The binder covers a patch of strands and loops on a bacterial DUF2185 domain-containing protein. The strands expose greasy methionine and isoleucine side chains, while the neighbouring loops and a helix supply acidic ones.

Target sequence: MAISNWVFSDEPNVMVITTRNIINNINPILSVWHDEEDRMWQFLDGTDVNEEDAMIVSLEKIVDIDNSVEEVSNLPLGWVAWREQKGSAWREQKGSAWKKQRG

The binder is a nanobody, and its variants are ranked in rounds beginning from this sequence: DVQLVESGGGLVQPGGSLRLSCAASGFTFSYYIMGWFRQAPGKEREFIGAIRGSGRYRFYAISEKGRFTISRDNSKNTLYLQMNSLRPEDTAVYYCAKVLKGRLDEESFYDYWGQGTLVTVSS

Modelled complex:
Amino acid sequence: MAISNWVFSDEPNVMVITTRNIINNINPILSVWHDEEDRMWQFLDGTDVNEEDAMIVSLEKIVDIDNSVEEVSNLPLGWVAWREQKGSAWREQKGSAWKKQRG
Amino acid sequence: DVQLVESGGGLVQPGGSLRLSCAASGFTFSYYIMGWFRQAPGKEREFIGAIRGSGRYRFYAISEKGRFTISRDNSKNTLYLQMNSLRPEDTAVYYCAKVLKGRLDEESFYDYWGQGTLVTVSS
């Protein structure tokens, strides 16, 4: 068994959305979205996301990049978790109330 | 039962356009990533692109960027592929496919497939 203590209810090979800059280690993960409309996870850097910069990767790839996302593995559908910088505590709120991430 | 039915294929001249449709039933269409694949004679099935359940993001294979547009109409449970500037090398059977929730671009992660619609690009 290669992985133990997997904390997400979704399987490690589930595809999730992130950005090119996160995958290339240019920007940290600063927001996590669990979208209600199609149940998608998004792991974003707090900037506006252009469609061409969006990437699909496995959930386990995200955890490998930054395992602090495990702290929000129970984030409800329709909610966002966000933080000011890597290492800061996550704050959670409904995505419908989100105004800080979009500027 | 999940059903996917492609239509809109046919014979078209090089430089022409076609719009393929995929009628979906038997599942909550808006929850799932939908993809388009094609298979030319003697080749492996090739990923064209996919679209989120919400329709917010589209993801294309690099070779198809700019000529093909994926869209969906969740009120009609229908997935579309608009193909422009068609070339003879686009001749293939085109398939729509339903992704398991949250899985995208590997053939093995699509659990249901349509029967396919043939596109022939020839003068």
């Amino acid at each position: 068994m290669a992985i133990s203590n997997w904390v997400f209810s979704d399987e490690p090979n589930v595809m999730v959305i992130t950005t090119r800059n996160i995958i290339n280690n240019i920007n940290p993960i600063l927001s996590v979205w669990h979208d209600e409309e199609d149940r998608m996870w998004q792991f974003l850097d707090g900037t506006d996301v252009n469609e061409e910069d969006a990437m699909i990767v496995s959930l386990e790839k995200i955890v490998d990049i930054d395992n602090s996302v495990e702290e929000v593995s129970n984030l409800p559908l329709g909610w966002v978790a966000w933080r000011e910088q890597k290492g800061s505590a996550w704050r959670e709120q409904k995505g419908s109330a989100w105004k800080k991430q979009r500027g | 039962d999940v059903q996917l039915v492609e239509s809109g294929g046919g014979l078209v001249q090089p430089g022409g356009s076609l719009r393929l449709s995929c009628a979906a039933s038997g599942f909550t269409f808006s929850y799932y990533i939908m993809g388009w694949f094609r298979q030319a004679p003697g080749k492996e099935r090739e990923f064209i692109g996919a679209i989120r359940g919400s329709g917010r993001y589209r993801f294309y294979a690099i070779s198809e960027k700019g000529r093909f547009t994926i869209s969906r109409d969740n009120s009609k449970n229908t997935l579309y592929l608009q193909m422009n500037s068609l070339r003879p090398e686009d001749t293939a059977v085109y398939y729509c496919a339903k992704v398991l929730k949250g899985r995208l671009d590997e053939e093995s992660f699509y659990d249901y497939w349509g029967q396919g619609t043939l596109v022939t690009v020839s003068s």

Every structure here is predicted, and every shift in binding is a model's judgement of those structures rather than a measurement. Residues are numbered sequentially along each chain, not by an antibody scheme. All changes are in the binder, and each round is compared with the parent sequence, the best design up to that point.

## Round 1: positions 30 and 58

Is the variant with S30->T in CDR1 and R58->L in CDR2 going to bind the target worse?

Result: Yes, worse in the prediction, so neither change is kept. In the parent sequence, S30 grazes target E37 and D38, while R58 holds target E51 with a salt bridge and a backbone hydrogen bond. The variant cannot be placed reliably. Leucine's lack of charge is a plausible cause, but the two changes are not tested separately.

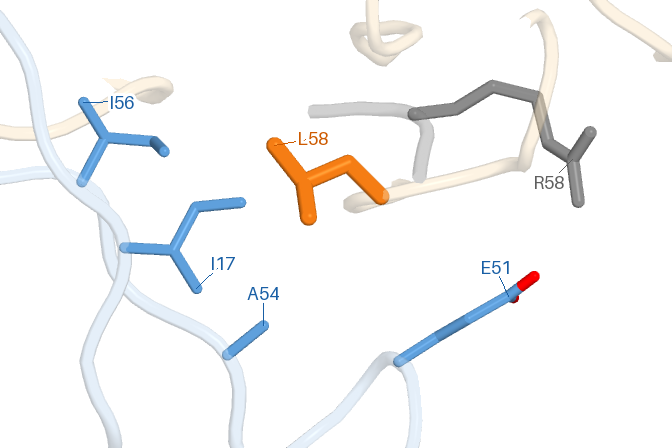
R58->L is shown near target I17, E51, A54 and I56, with the old side chain gray, the new one orange and the target's residues blue. Here and below, any dashes link polar atoms that lie close in one sampled model; a bond that most other predictions lack is treated as absent in the text.

## Round 2: position 104

Suppose someone swaps in L104->I in CDR3. Is that an upgrade for binding?

Result: Yes, a predicted upgrade, and it joins the parent sequence. Isoleucine rests on target M15 and I56 just as leucine does, and binder K101 gains a salt bridge to target E11. The differently branched side chain may settle the loop better on these hydrophobic strand residues.

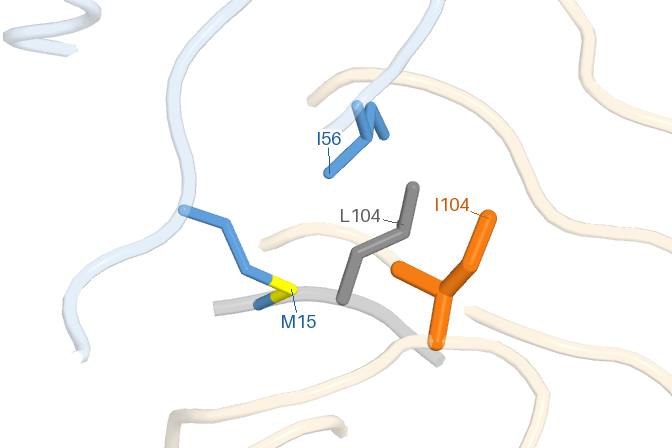
L104->I is shown with target M15 and I56.

## Round 3: position 102

Could you tell me whether G102->L in CDR3 is likely to hurt the interaction?

Result: Yes, it is predicted to hurt, and glycine stays. Leucine preserves glycine's backbone-to-backbone hydrogen bond with target N13, and binder I33 gains contact with target I56. However, binder K101 loses its salt bridge to target E11, suggesting that the added bulk disturbs the loop.

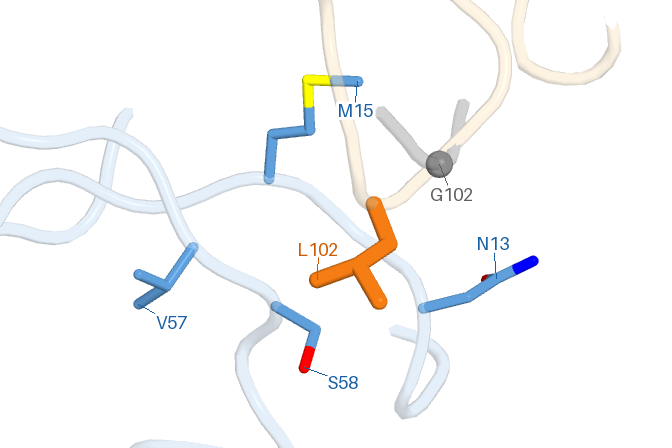
G102->L is shown with target N13, M15, V57 and S58.

## Round 4: position 58

Is the R58->D variant going to bind the target worse?

Result: Yes, far worse by the model's estimate, so it is dropped. Arginine pairs with E51 on the target's helix, whereas the aspartate variant has no dependable placement. Putting one negative charge beside another probably turns attraction into repulsion.

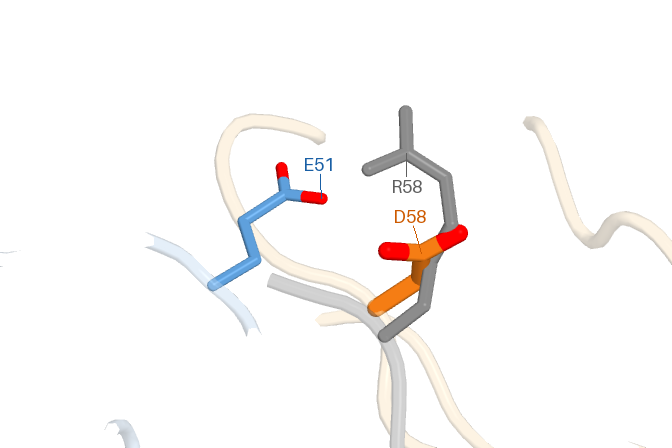
R58->D is shown beside target E51.

## Round 5: positions 59 and 101

Suppose F59->L in CDR2 and K101->H in CDR3 go in together. Is that an upgrade?

Result: No, a large predicted downgrade, and the parent sequence stands. F59 lies across target I17, A54, M55 and I56, and K101 pairs with target E11. With both replaced, the modelled complex becomes uncertain. Losing the broad ring, the positive charge or both could be responsible.

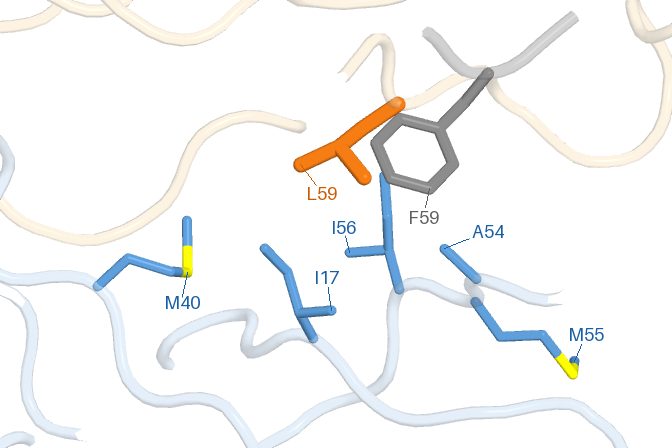
F59->L is shown with target I17, M40, A54, M55 and I56.

## Round 6: position 102

Could you say whether G102->Y is likely to harm the interaction?

Result: Yes, the model expects harm, so glycine remains. Tyrosine keeps the backbone hydrogen bond to target N13 and adds packing against target N13 and S58. As with leucine, though, binder K101 no longer pairs with target E11. The extra packing apparently does not repay the cost of fitting a side chain here.

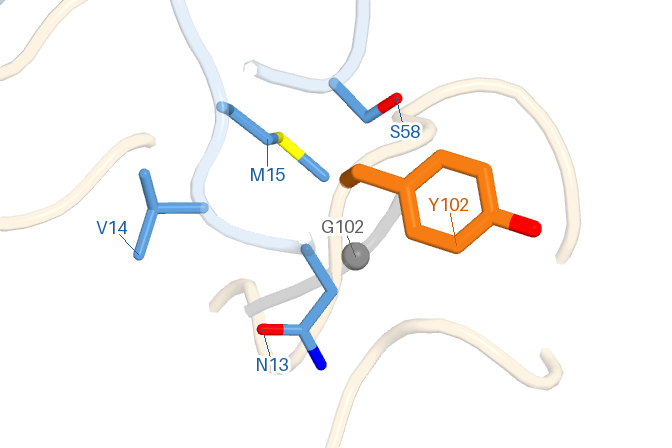
G102->Y is shown with target N13, V14, M15 and S58.

## Round 7: position 57

Is the variant with Y57->V in CDR2 going to bind worse?

Result: Yes, predicted binding is far worse, and tyrosine is retained. Its ring lies against target I17, E51 and A54, spanning strand and helix residues. The valine variant finds no convincing position on the target, probably because the short side chain cannot cover that distance.

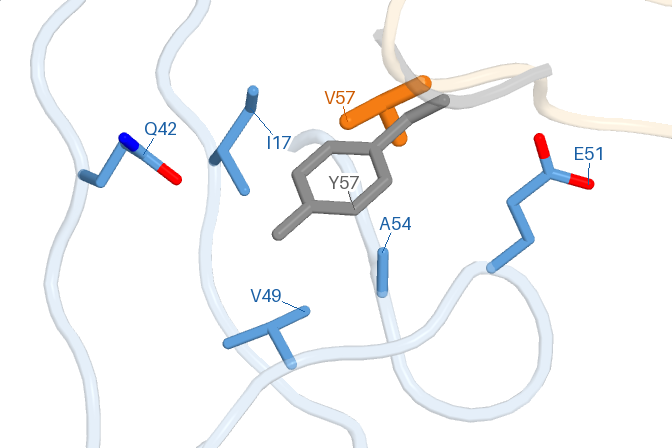
Y57->V is shown with target I17, Q42, V49, E51 and A54.

## Round 8: position 102

Suppose someone puts in G102->N. Would binding be upgraded?

Result: No, it is a computed downgrade and is set aside. Asparagine leans on target V14 but loses the backbone hydrogen bond to target N13, while binder G53 gains a backbone hydrogen bond to target D38. Aliphatic, aromatic and polar replacements all fall behind, which suggests that the loop benefits from glycine's small size or flexibility.

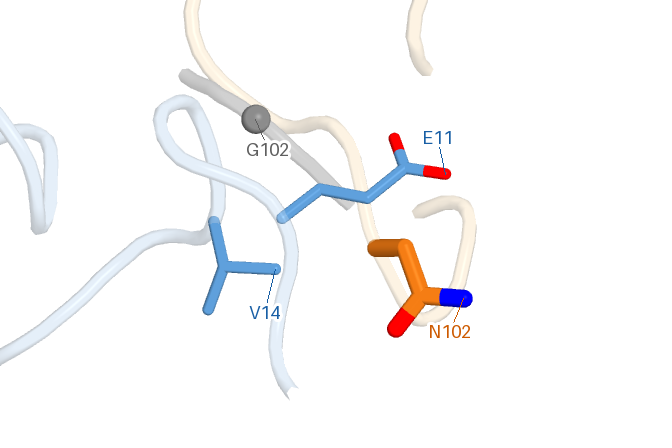
G102->N is shown with target E11 and V14, the old binder overlaid on the new pose.

## Round 9: position 58

Could you let me know whether R58->Y is likely to hurt the interaction?

Result: Yes, it is predicted to hurt badly, so arginine stays. Arginine packs against target E51 and forms a salt bridge with it, but the tyrosine variant gives no trustworthy complex. A large polar ring seems a poor substitute for a flexible, positively charged side chain.

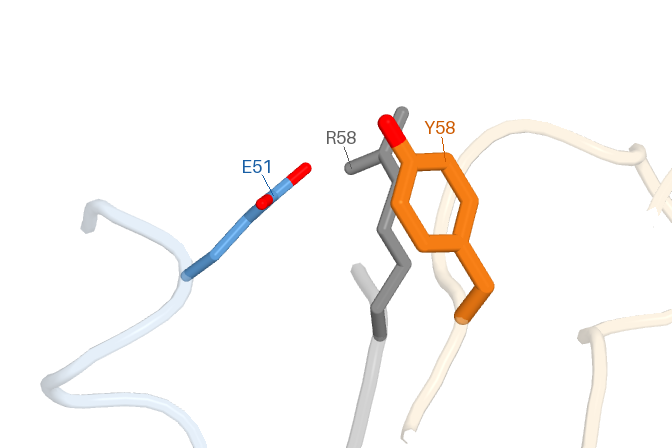
R58->Y is shown beside target E51.

## Round 10: position 31

Is the variant with Y31->W in CDR1 going to bind the target worse?

Result: No, it is predicted to bind about equally, and the parent sequence keeps tyrosine. Both side chains lie against target R39. Flat aromatic faces suit arginine, and the larger ring appears to add little.

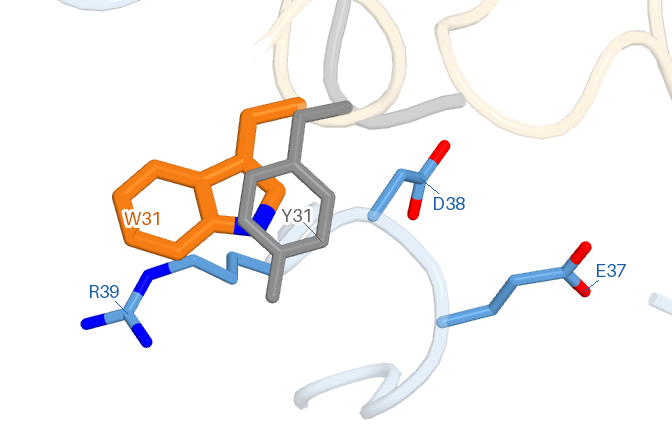
Y31->W is shown with target E37, D38 and R39.

## Round 11: positions 31 and 52

Suppose someone combines Y31->S with R52->S in CDR2. Is that an upgrade?

Result: No, a steep downgrade in the model, and neither is carried forward. Y31 covers target R39, while R52 packs against target I17, D38 and M40 and forms salt bridges with target D35 and D38. The double serine variant has no reliable pose. It may give up too much packing, but this round cannot assign the loss to either position.

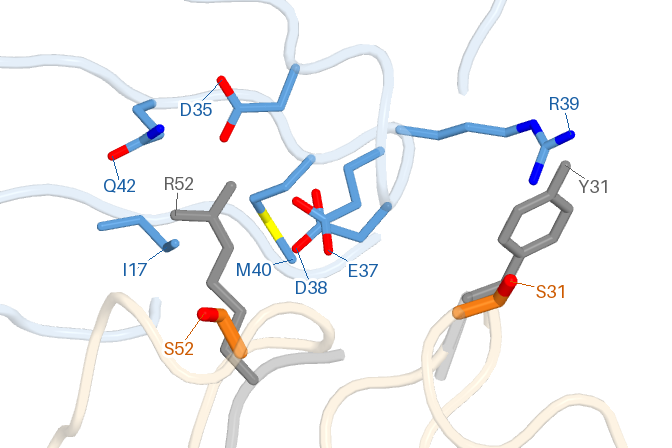
R52->S and Y31->S are shown with target I17, D35, D38, R39 and M40.

## Round 12: position 58

Would you expect R58->H to hurt the interaction?

Result: Yes, the modelled interaction weakens, and arginine is kept. Histidine still packs against target E51 and hydrogen-bonds to it through backbone and side chain, but the salt bridge is gone. Binder K101 also loses its pairing with target E11, and binder I104 leaves target M15. Taken with the other replacements here, this points to a preference for a long, positive side chain.

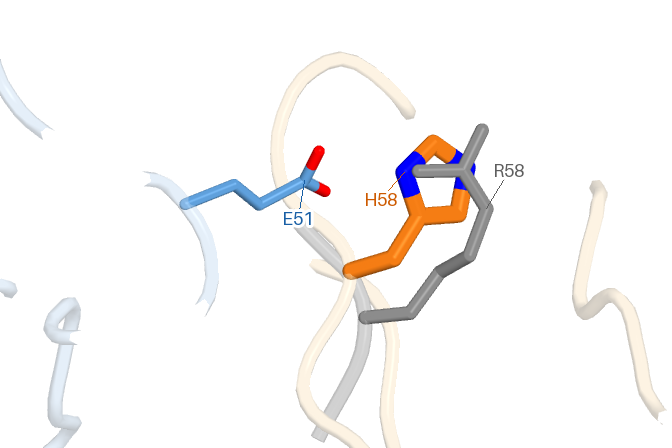
R58->H is shown beside target E51.

## Round 13: positions 57 and 59

Is the variant carrying Y57->M and F59->V going to bind worse?

Result: Yes, far worse as computed, so both are discarded. The original rings share target I17 and A54, with Y57 also reaching target E51 and F59 reaching target M55 and I56. Without them the binder's placement is uncertain. Poorer coverage of this largely hydrophobic patch is the likely reason, though each change's share is unknown.

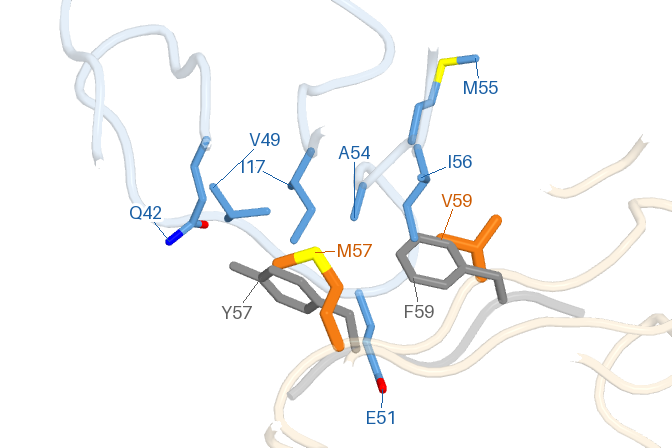
Y57->M and F59->V are shown with target I17, E51, A54, M55 and I56.

## Round 14: positions 31 and 102

Suppose Y31->G and G102->L are swapped in. Would that be an upgrade?

Result: No, a large predicted downgrade that leaves the parent sequence in place. Y31 normally rests on target R39 and G102 bonds to the backbone of target N13, but this variant's contacts cannot be read with confidence. G102->L is already unfavorable alone, and removing the ring at 31 probably adds to the damage.

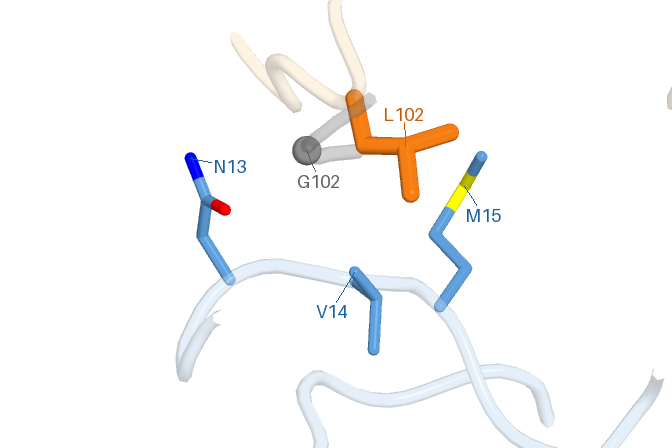
G102->L is shown with target N13, V14 and M15, the variant overlaid on the earlier design's pose.

## Round 15: position 31

Can you tell me whether Y31->P is likely to hurt the interaction?

Result: Yes, severely, according to the prediction, so tyrosine stays. No credible complex emerges with proline. It has no aromatic face to offer target R39 and it restricts the CDR1 backbone, either of which could explain why it fares so much worse than tryptophan.

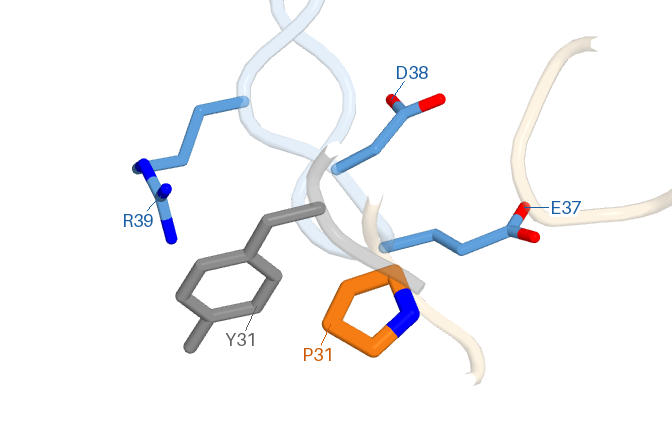
Y31->P is shown with target E37, D38 and R39.

## Round 16: position 52

Is the R52->T variant going to bind the target worse?

Result: No, it is predicted to bind far better, and it becomes the parent sequence. Threonine gives up arginine's salt bridges to target D35 and D38 and only brushes target I17, D38 and M40, where arginine packs. New hydrogen bonds form elsewhere: binder S54 to target D38, binder Y57 to target Q42, and binder N74 to target E37.

The smaller side chain may let its neighbours fit the target more closely. Those salt bridges are evidently dispensable, so their loss alone is unlikely to explain round 11.

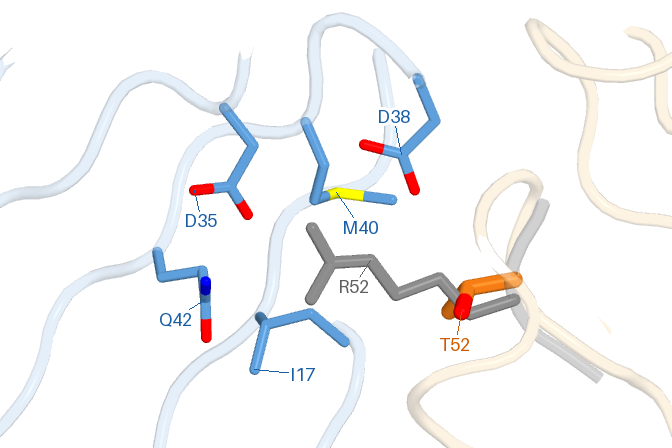
R52->T is shown with target I17, D35, D38, M40 and Q42.

## Round 17: position 53

Suppose someone swaps in G53->H in CDR2. Is that an upgrade for binding?

Result: No, a major computed downgrade, and glycine is kept. G53 only skims target D38, yet the histidine variant cannot be positioned with any certainty. So light a contact does not explain the loss. There may be no room for a ring, or the loop may need glycine's backbone freedom.

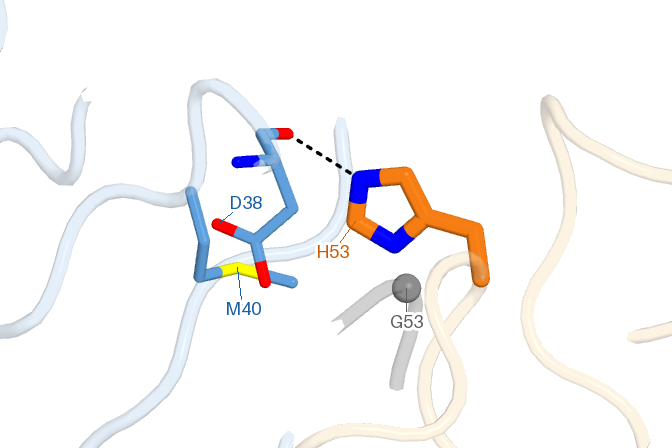
G53->H is shown with target D38 and M40.

## Round 18: positions 30 and 99

Could you let me know whether S30->N, together with V99->L in CDR3, is likely to hurt the interaction?

Result: No, it is predicted to help, and both changes enter the parent sequence. Where serine grazes target E37 and D38, asparagine hydrogen-bonds to the backbone of E37. L99 touches target M15 more lightly than valine does. Binder T52 now packs against target M40, while binder N74 loses its bond to target E37 and binder I104 loses contact with target M15. The new hydrogen bond may contribute, but neither change is tested alone.

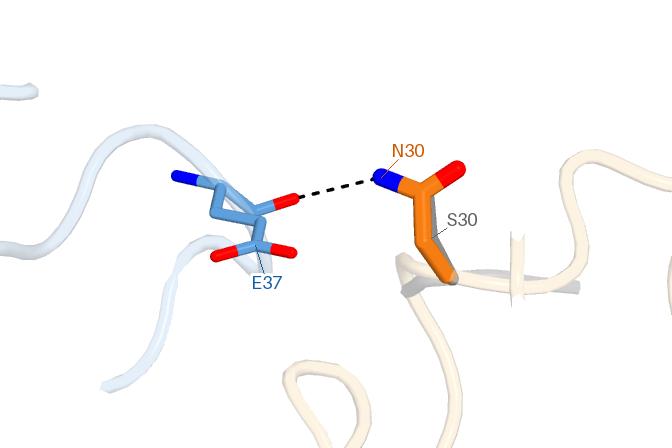
S30->N is shown beside target E37.

## Round 19: positions 54 and 59

Is the variant with S54->R and F59->V, both in CDR2, going to bind worse?

Result: Yes, far worse in the model, so the parent sequence stands. Arginine keeps serine's packing against target E37 and D38 and its backbone hydrogen bond to D38, trading the side-chain hydrogen bond for salt bridges to target D35 and E37. Valine reaches only target I56, whereas phenylalanine also covers target I17, A54 and M55. The lost packing may outweigh the new charge pairs, although arginine's bulk could itself be harmful.

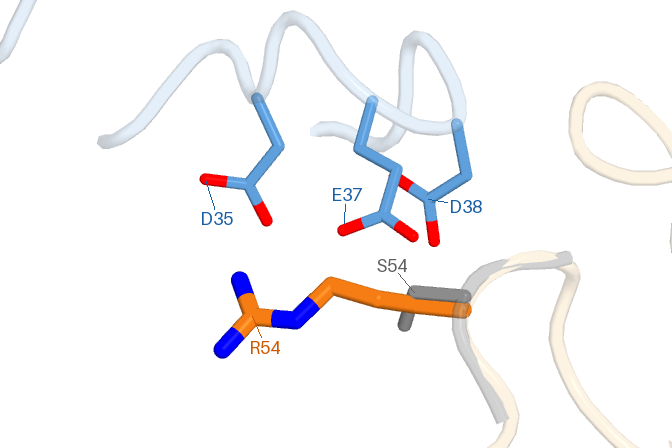
S54->R is shown with target D35, E37 and D38.

## The resulting design

The best design overall is the one from round 18. It carries S30->N, R52->T, V99->L and L104->I, has a confidently modelled interface, and is predicted to bind far better than the start.

Final sequence: DVQLVESGGGLVQPGGSLRLSCAASGFTFNYYIMGWFRQAPGKEREFIGAITGSGRYRFYAISEKGRFTISRDNSKNTLYLQMNSLRPEDTAVYYCAKLLKGRIDEESFYDYWGQGTLVTVSS

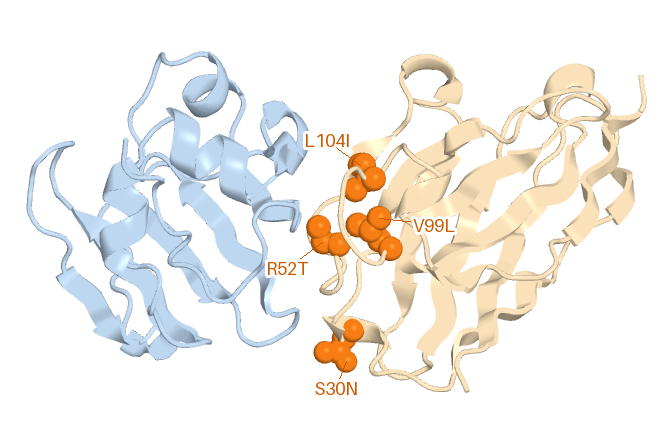
The whole final complex is shown with the target pale blue, the binder pale orange and the side chains that differ from the start as orange spheres.

## What does this target want from a binder?

The predictions favor aromatic rings in CDR2 over the target's hydrophobic strands: Y57 on target I17, Q42 and A54, and F59 on target I17, A54, M55 and I56. The case for F59 is less direct, since it is only ever changed alongside another residue. Between them, arginine is preferred at 58, opposite target E51.

Near the target's acidic loop, the model favors compact binder residues: threonine at 52, glycine at 53 and, less certainly, a serine at 54 that hydrogen-bonds to target D38. In CDR1, tyrosine or tryptophan at 31 suits target R39, and binder N30 is favored in combination with L99. In CDR3, the preferred arrangement has K101 paired with target E11, G102 against the backbone of target N13, and isoleucine at 104 on target I56.

The predictions argue against removing the aromatic rings, giving up the positive charge at 58, or replacing the glycines at 53 and 102. They also caution against choosing arginine simply because the target is acidic: at binder position 52, a small side chain with no salt bridge is predicted to serve far better.